Engineer: The target is a lipoprotein with a Yx(FWY)xxD motif from Actinomycetes.

Target sequence: MGSTKFSGSRRAIIALSFFAAALVAPSAARAESGVTGHAMTGLAAEQVTVQTRQGPMGTYLTDGQGRSLYLFEADTAGTSTCVDTCAAAWPPVITTGTPQAGSGVTADKLKTVARPDGSMQVVYDSHPLYLFVKDAKAGDTNGQGVNAFGALWWLVAPTGEAITTR

Starting nanobody, numbered sequentially along its chain: QVQLVESGGGMVQPGGSLRLSCAASGFKYSPSDESWVRRAPGKGPEWVSTIKDDGDSTDYADSVKGRFTISRDNAKNTLYLQMNSLKPEDTALYYCAKDVFNETGHDMYWGQGTQVTVSS

Computed backbone of the complex, before any changes:
Amino acid sequence: MGSTKFSGSRRAIIALSFFAAALVAPSAARAESGVTGHAMTGLAAEQVTVQTRQGPMGTYLTDGQGRSLYLFEADTAGTSTCVDTCAAAWPPVITTGTPQAGSGVTADKLKTVARPDGSMQVVYDSHPLYLFVKDAKAGDTNGQGVNAFGALWWLVAPTGEAITTR
Amino acid sequence: QVQLVESGGGMVQPGGSLRLSCAASGFKYSPSDESWVRRAPGKGPEWVSTIKDDGDSTDYADSVKGRFTISRDNAKNTLYLQMNSLKPEDTALYYCAKDVFNETGHDMYWGQGTQVTVSS
């Protein structure tokens, strides 16, 4: 009987913001609807969904927009070492809540780690995840096998392993 | 040893033009793609343009098409970005990148960036 979605939202709710916007005083907006998704929209950055995509190199992780996700070999055990200019080239995947697992993704492997600036980076199977700035559209894998900032960058399989084929 | 140095940034009014340069030194001759990337205040990094090795293929982000032109002078080992019709939204730190191809993959190098500020 799944109607719906429902969710525990069962009324789980409250705090939303929308725009009636033009006018909403500080907050009234929430009275209108609700809920966990509401909390997501109340934040500057959104919860991230990690999905999978098939390609010539096998199945690899993407974000909810289909952008390829990479691990950095210099990172250790959930510790993100790519900052400053590195992060300009390889933007960390930032989320404001629990990352969501799409089809083919193992939810138990999704975690987060705090970066020095306080943002929360998505981690999969102990690998902090990154985008690559030269991937202009969904399906681009231009970061595969790149040697930059002292180590190699690889697409990540749903098993958590680096995909080291090219 | 190898180095990429951007220059040509500065302050300019909306509608103005700037030309950025990226001087490469210390590289052995080798096929490479070269790119411009920018990071605006409060936003994540954005790819701007790429010029590919050999063939002069160029590509641009939609936000700059028709206003920016990427080019390079291989004799001077210098990459250029001509920016016309500048908007406040183009305010950013602009980096150049060089993607050097070899038999096992490619090595990617980045400069330190040059600041462009578009304001009245």
């Amino acid at each position: 009987m799944g109607s719906t979605k429902f969710s525990g939202s069962r009324r789980a709710i409250i705090a939303l913001s929308f725009f009636a916007a033009a006018l909403v005083a500080p907050s009234a907006a929430r009275a209108e609807s609700g809920v966990t998704g509401h909390a997501m929209t109340g934040l500057a950055a959104e919860q991230v969904t990690v999905q999978t995509r098939q390609g010539p190199m096998g199945t690899y992780l993407t974000d909810g927009q289909g952008r390829s996700l990479y691990l950095f070999e210099a990172d250790t055990a959930g510790t993100s070492t790519c900052v400053d200019t590195c992060a300009a080239a390889w933007p960390p995947v930032i989320t404001t809540g629990t990352p969501q697992a799409g089809s083919g993704v193992t939810a138990d492997k999704l975690k987060t780690v705090a970066r020095p600036d306080g943002s929360m980076q998505v981690v999969y199977d102990s690998h902090p995840l990154y985008l690559f700035v030269k991937d202009a559209k969904a399906g681009d894998t231009n970061g595969q096998g790149v040697n930059a900032f002292g180590a190699l960058w690889w697409l990540v399989a749903p098993t958590g392993e680096a995909i080291t084929t090219r | 040893q190898v180095q990429l140095v951007e220059s040509g940034g500065g302050m300019v009014q909306p509608g103005g033009s700037l030309r950025l340069s990226c001087a490469a030194s210390g590289f052995k001759y080798s096929p490479s793609d070269e790119s411009w990337v920018r990071r605006a205040p409060g936003k994540g990094p954005e790819w701007v343009s790429t010029i590919k090795d050999d063939g002069d293929s160029t590509d641009y982000a939609d936000s700059v098409k028709g206003r920016f032109t990427i080019s390079r002078d291989n004799a001077k080992n210098t990459l250029y970005l001509q920016m016309n019709s500048l908007k406040p939204e183009d305010t950013a730190l602009y980096y150049c990148a060089k993607d050097v191809f070899n038999e096992t993959g490619h090595d990617m190098y980045w400069g330190q960036g040059t600041q462009v500020t578009v304001s009245s």

Analyst: The complexes are computer models, so every structure and binding outcome is predicted rather than measured.

Engineer: The first mutant makes two edits in the binder's CDR3 loop, D99->Y and H106->Q. D99 forms a salt bridge with target K134, while H106 rests against target V146 and shares a backbone hydrogen bond with N147. What happens?

Analyst: The pair is predicted to diminish binding, so the starting design remains the template, the best design so far. The mutant has no reliable placement on the target. Losing the charge pair may contribute, but the two effects cannot be separated here.

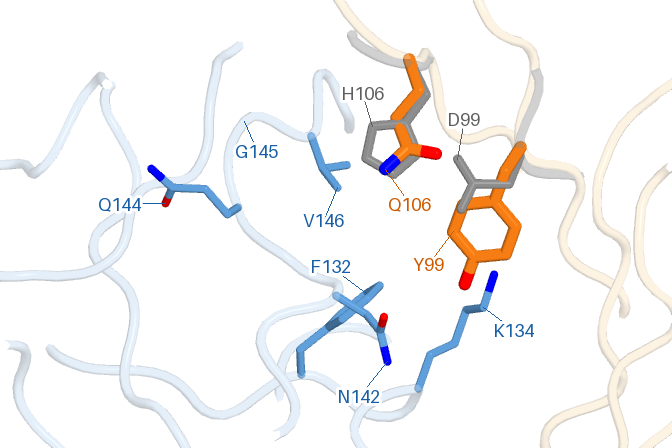
D99->Y and H106->Q near target F132, K134 and V146, with old side chains gray, new ones orange and target residues blue. Here and below, any dashes link polar atoms that lie close in one sampled model; only those that persist from model to model count as bonds in the text.

Engineer: What about S35->G with D107->S? S35, in CDR1, only grazes target K134, and D107, in CDR3, hydrogen-bonds to target N147.

Analyst: Together they are predicted to be damaging, and neither is kept. The new contacts are uncertain, though serine may be too short to reach the target's amide as aspartate does.

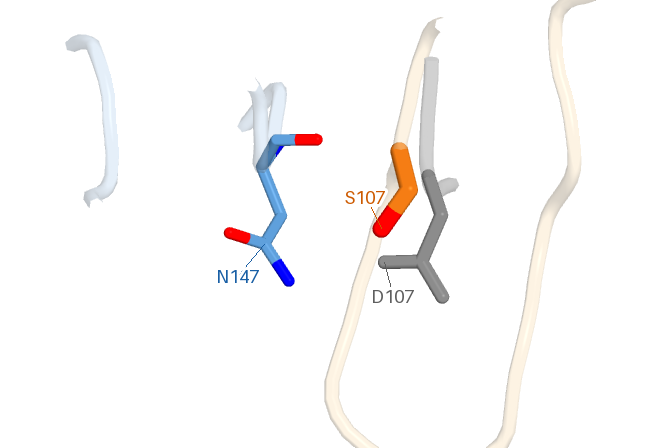
D107->S beside target N147.

Engineer: Next come S30->K in CDR1 and F101->Y in CDR3. Neither original residue has a consistent contact with the target.

Analyst: This mutant is predicted to boost binding and becomes the template. The binder shifts on the target, yet neither new residue makes a lasting contact. The contacts do not explain the gain, and neither edit can take the credit alone.

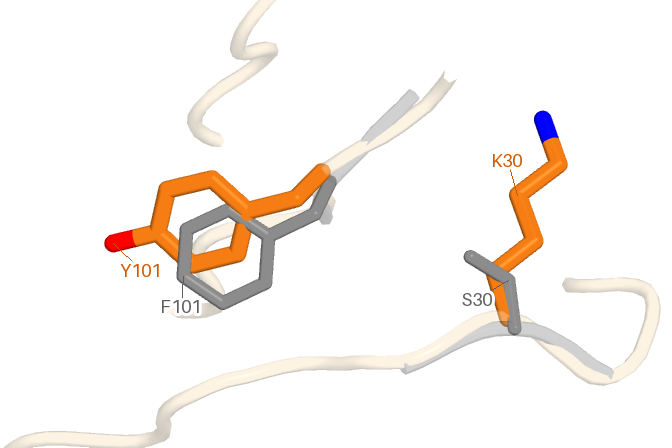
S30->K and F101->Y, with no target residue near enough to draw.

Engineer: How do D99->P and Y109->R fare on that template? Both are in CDR3, where D99 pairs with target K134 and Y109 has no regular partner.

Analyst: They are predicted to diminish binding sharply, so the template stands. No dependable binding arrangement emerges. Proline removes the negative charge and constrains the backbone, and arginine adds a positive charge; any of these could contribute.

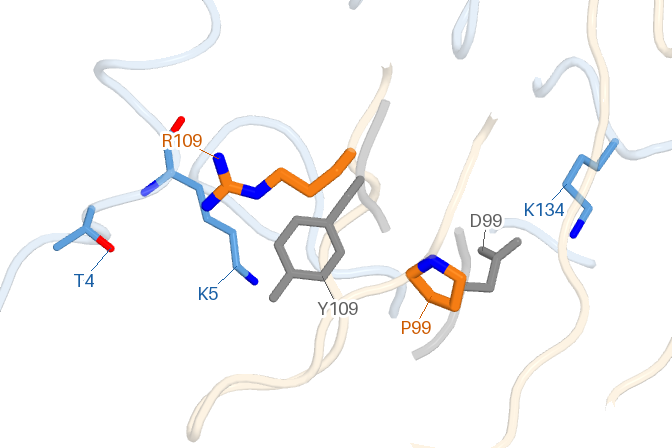
D99->P and Y109->R with target T4, K5 and K134.

Engineer: M108, in CDR3, lies against target F132 and V146, and its backbone hydrogen-bonds to that of target N147. What does M108->L do?

Analyst: It is predicted to be damaging, and the template keeps methionine. Leucine retains those contacts and adds target A148 as the binder shifts. Its branched side chain may fit less comfortably than flexible methionine, so an extra contact need not mean a better fit.

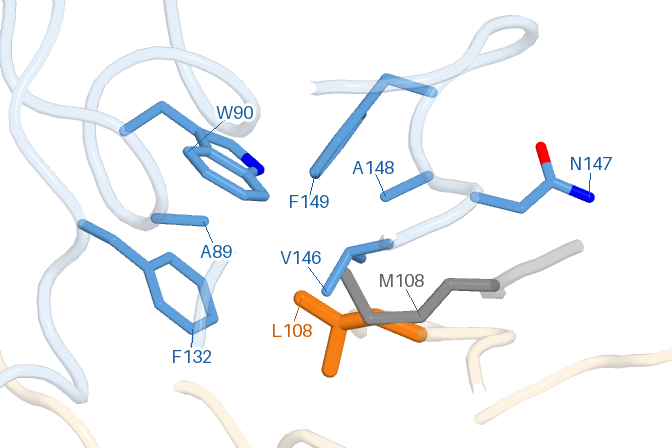
M108->L among target F132, V146, N147 and A148.

Engineer: And M108->A, replacing that same methionine beside target F132 and V146?

Analyst: That edit is predicted to be highly advantageous, and it joins the template. Alanine gives up the side-chain packing but keeps the backbone bond to target N147. The binder resettles: its framework residue P45 gains contact with target V133, and its W110 meets target K134 while leaving T85. A small side chain plausibly lets the loop sit more easily along the target's strand.

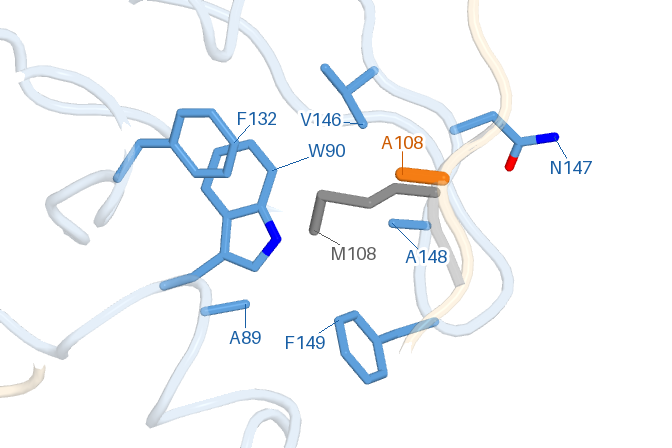
M108->A with target F132, V146, N147 and F149.

Engineer: A108 now holds just that backbone bond to target N147. What follows from A108->T?

Analyst: Threonine is predicted to diminish binding greatly, so alanine stays. The binder cannot be placed with confidence. Branching right next to the backbone may crowd this spot, which would agree with the leucine result.

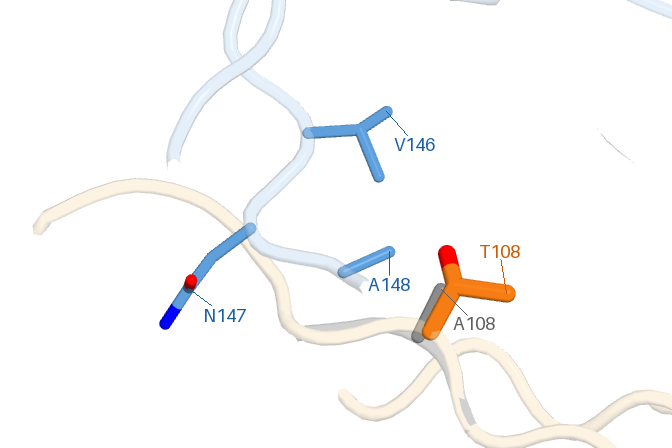
A108->T beside target V146, N147 and A148.

Engineer: Another CDR3 mutant combines G105->I and H106->S. G105 has no stable target contact, while H106 touches target V146 and pairs with the N147 backbone.

Analyst: The combination is predicted to be severely damaging and is set aside. Its contacts are unresolved. Serine offers target V146 less surface, and isoleucine may hinder a turn that glycine allows.

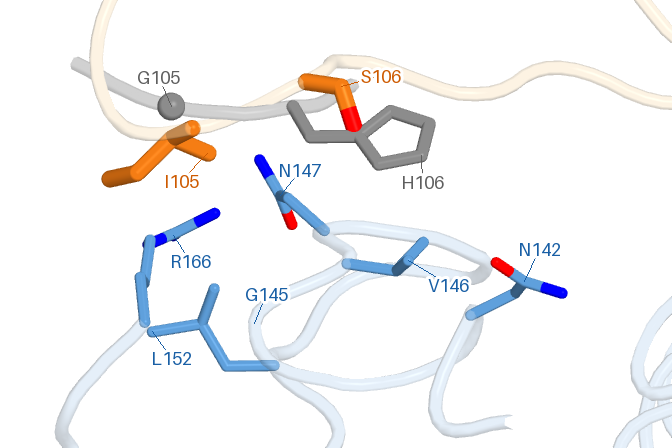
G105->I and H106->S near target G145, V146 and N147.

Engineer: Suppose those positions take G105->R and H106->N, again replacing the unengaged glycine and the histidine at target V146 and N147.

Analyst: This pair is also predicted to diminish binding steeply, leaving the template unchanged. There is no trustworthy complex to inspect. The loop may need glycine's flexibility, histidine's ring or both.

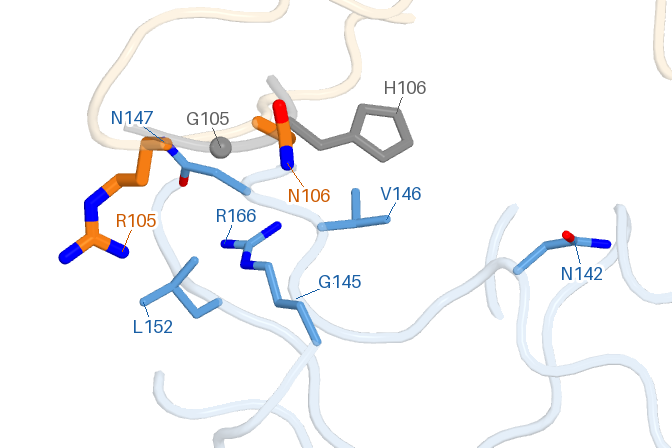
G105->R and H106->N near target V146, N147 and R166.

Engineer: What about D99->N alone? It swaps the acid that pairs with target K134 for an amide of similar size.

Analyst: It is predicted to be very damaging, and aspartate is retained. The model finds no convincing placement. Because asparagine nearly preserves the shape while removing the charge, the salt bridge is probably what matters here.

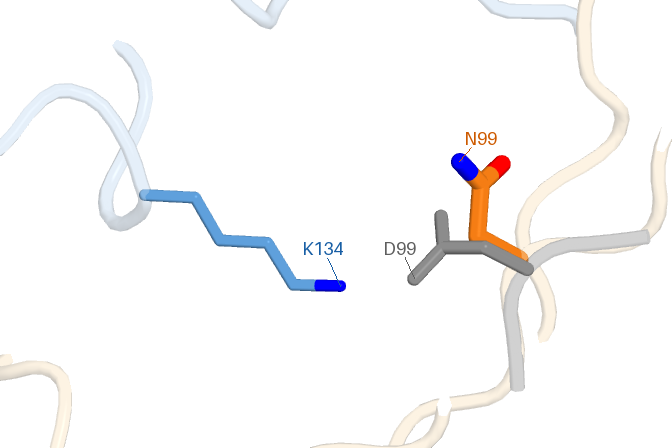
D99->N beside target K134.

Engineer: A97, at the base of CDR3, only brushes target K134. How does A97->W fare?

Analyst: Tryptophan is predicted to diminish binding markedly and is not adopted. Its contacts cannot be assigned, but the large, rigid ring system may not fit beside the target's lysine.

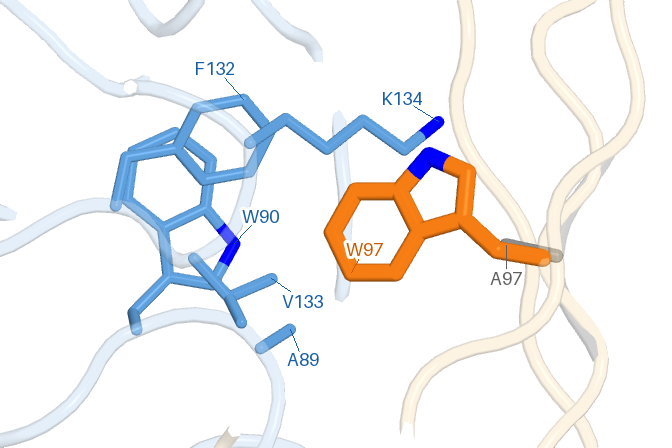
A97->W near target F132, V133 and K134.

Engineer: Back at binder A108, with its backbone bond to target N147, what does A108->Y do?

Analyst: The edit is predicted to be highly damaging, so the template keeps alanine. No clear binding mode appears. Methionine, leucine, threonine and tyrosine all trail alanine, which suggests that the favored arrangement leaves little room here.

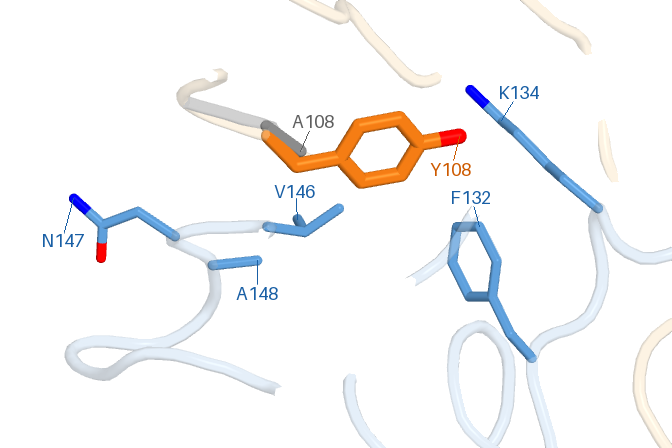
A108->Y with target F132, K134, V146 and N147.

Engineer: Now D99->Y comes by itself, replacing the binder's salt-bridge partner for target K134.

Analyst: It is predicted to diminish binding drastically and is dropped. The binder's position is uncertain. As with asparagine, the likely cost is the missing charge, for which an aromatic ring seems a poor substitute.

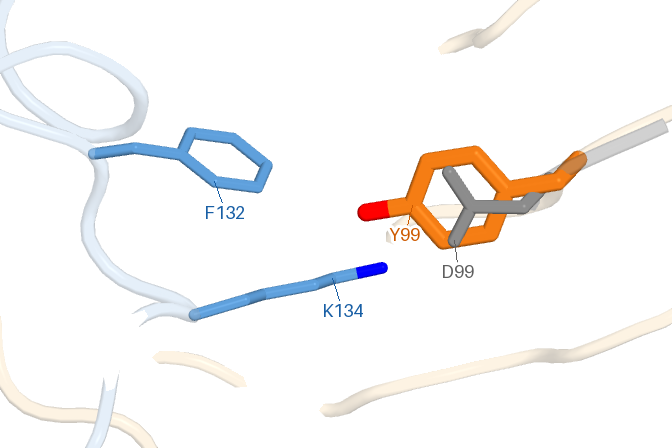
D99->Y beside target F132 and K134.

Engineer: And H106->G alone, where histidine leans on target V146 and bonds to the N147 backbone?

Analyst: Glycine is predicted to be severely damaging, so histidine remains. No reliable complex results. Glycine can in principle make the same backbone bond, so the side chain probably matters too, through packing or by steadying the loop.

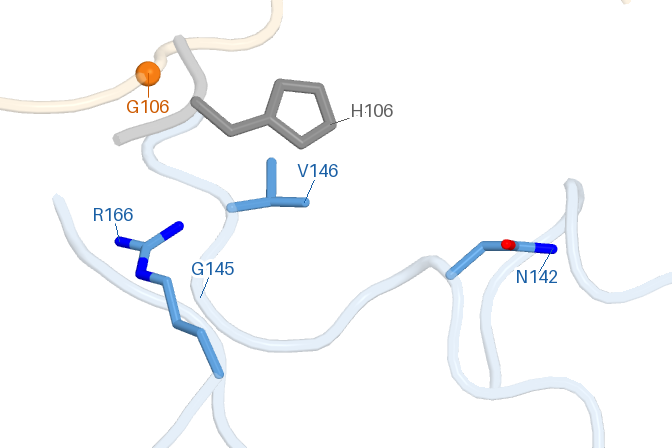
H106->G near target N142, G145 and V146.

Engineer: In the current template, S35 hydrogen-bonds to target K134, and G105 still lacks a steady partner. What about S35->N with G105->E?

Analyst: This mutant is predicted to diminish binding greatly, and neither edit carries forward. Its interface is undefined. Asparagine might disturb the bond to the lysine, or glutamate might strain the loop.

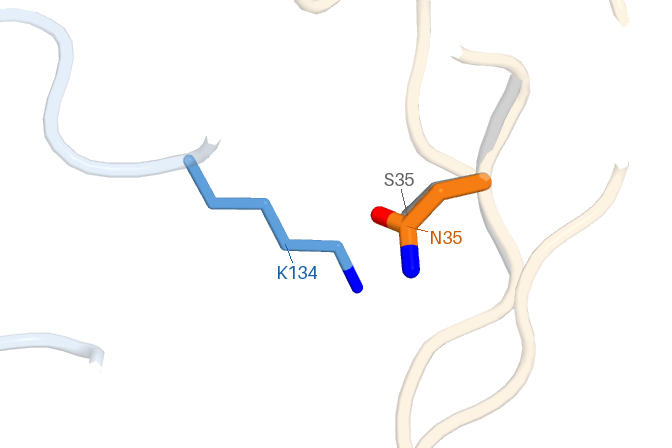
S35->N beside target K134.

Engineer: S35->G and D107->S return on this template, where the old side chains hydrogen-bond to target K134 and N147, respectively. What is the result?

Analyst: Here the pair is predicted to be very damaging, and the template holds. The binder has no well-defined position. Removing one hydrogen-bonding group and shortening another is a plausible cause, though their shares are unknown.

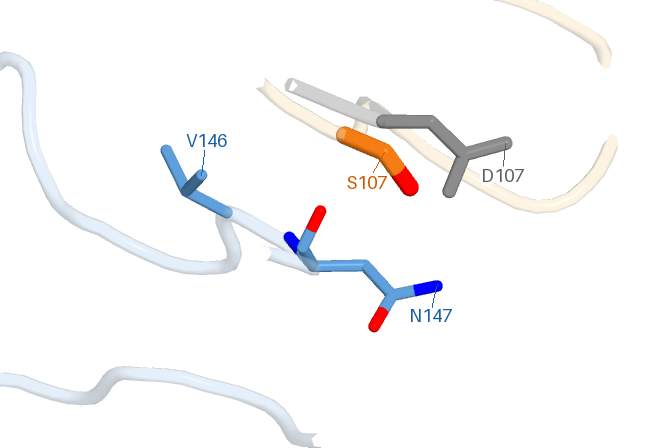
D107->S with target V146 and N147.

Engineer: How about S35->W with H106->Q? The serine bonds to target K134, and the histidine contacts target V146 and the N147 backbone.

Analyst: These edits are predicted to diminish binding substantially, and both are left out. The new contacts cannot be read reliably. Tryptophan may crowd the lysine, while glutamine may not reproduce the packing of histidine's ring.

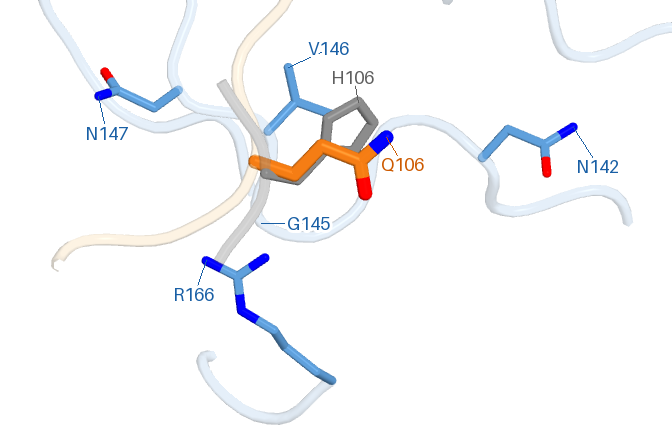
H106->Q near target G145, V146 and N147.

Engineer: What happens with S32->D and A97->E? S32, in CDR1, has no persistent target contact, and A97 just skims target K134.

Analyst: The pair is predicted to be advantageous and becomes the template. Binder E97 lies along target K134 and forms a salt bridge with it, while binder D32 makes no steady contact. Binder W110 loses its packing against target V133 and K134. The new charge pair is the likeliest explanation, since flexible glutamate can complement a lysine in a way tryptophan cannot, but no mutant separates it from S32->D.

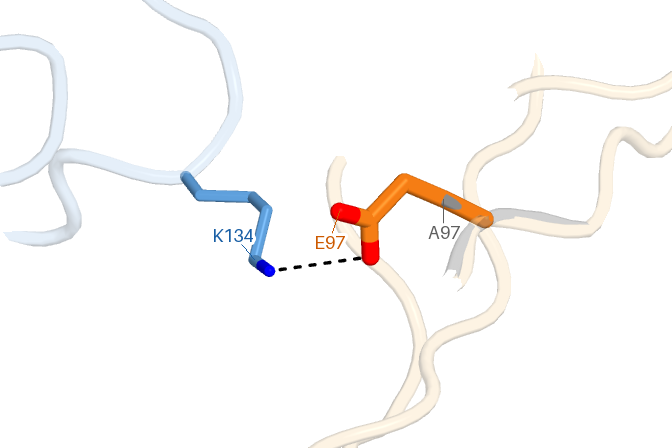
A97->E beside target K134.

Engineer: Which design is best overall?

Analyst: The one carrying S30->K, S32->D, A97->E, F101->Y and M108->A, which together are predicted to boost binding greatly over the start. Its interface is modeled with confidence.

Final sequence: QVQLVESGGGMVQPGGSLRLSCAASGFKYKPDDESWVRRAPGKGPEWVSTIKDDGDSTDYADSVKGRFTISRDNAKNTLYLQMNSLKPEDTALYYCEKDVYNETGHDAYWGQGTQVTVSS

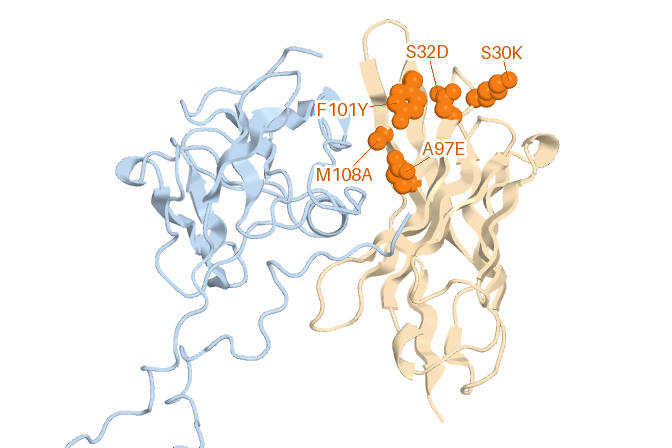
The whole final complex, with the target pale blue, the binder pale orange and side chains that differ from the start as orange spheres.

Engineer: What does this target want from a binder?

Analyst: The predictions favor acidic and polar partners around target K134. Binder D99 has the firmest support, since even its neutral look-alike is predicted to be very damaging. Binder E97 adds another salt bridge and S35 a hydrogen bond, although the evidence for both comes from paired edits.

Along the target's strand, they favor backbone bonds from binder H106 and A108 to target N147. That goes with histidine at 106 to cover target V146, aspartate at 107 to hydrogen-bond to N147, and a side chain as small as alanine at 108. Glycine at 105 may help shape the loop, but it is never changed alone.

The framework supplies the rest of the modeled interface, though no edit tests it. Binder V37 and P45 meet target V133, binder R39, P45 and Y95 gather around target A88 in a helix, and binder W110 rests on target A89 and F149.

The predictions argue against removing the charge at binder position 99, stripping the side chain from 106, placing tryptophan at 97, or adding bulk or branching at 108.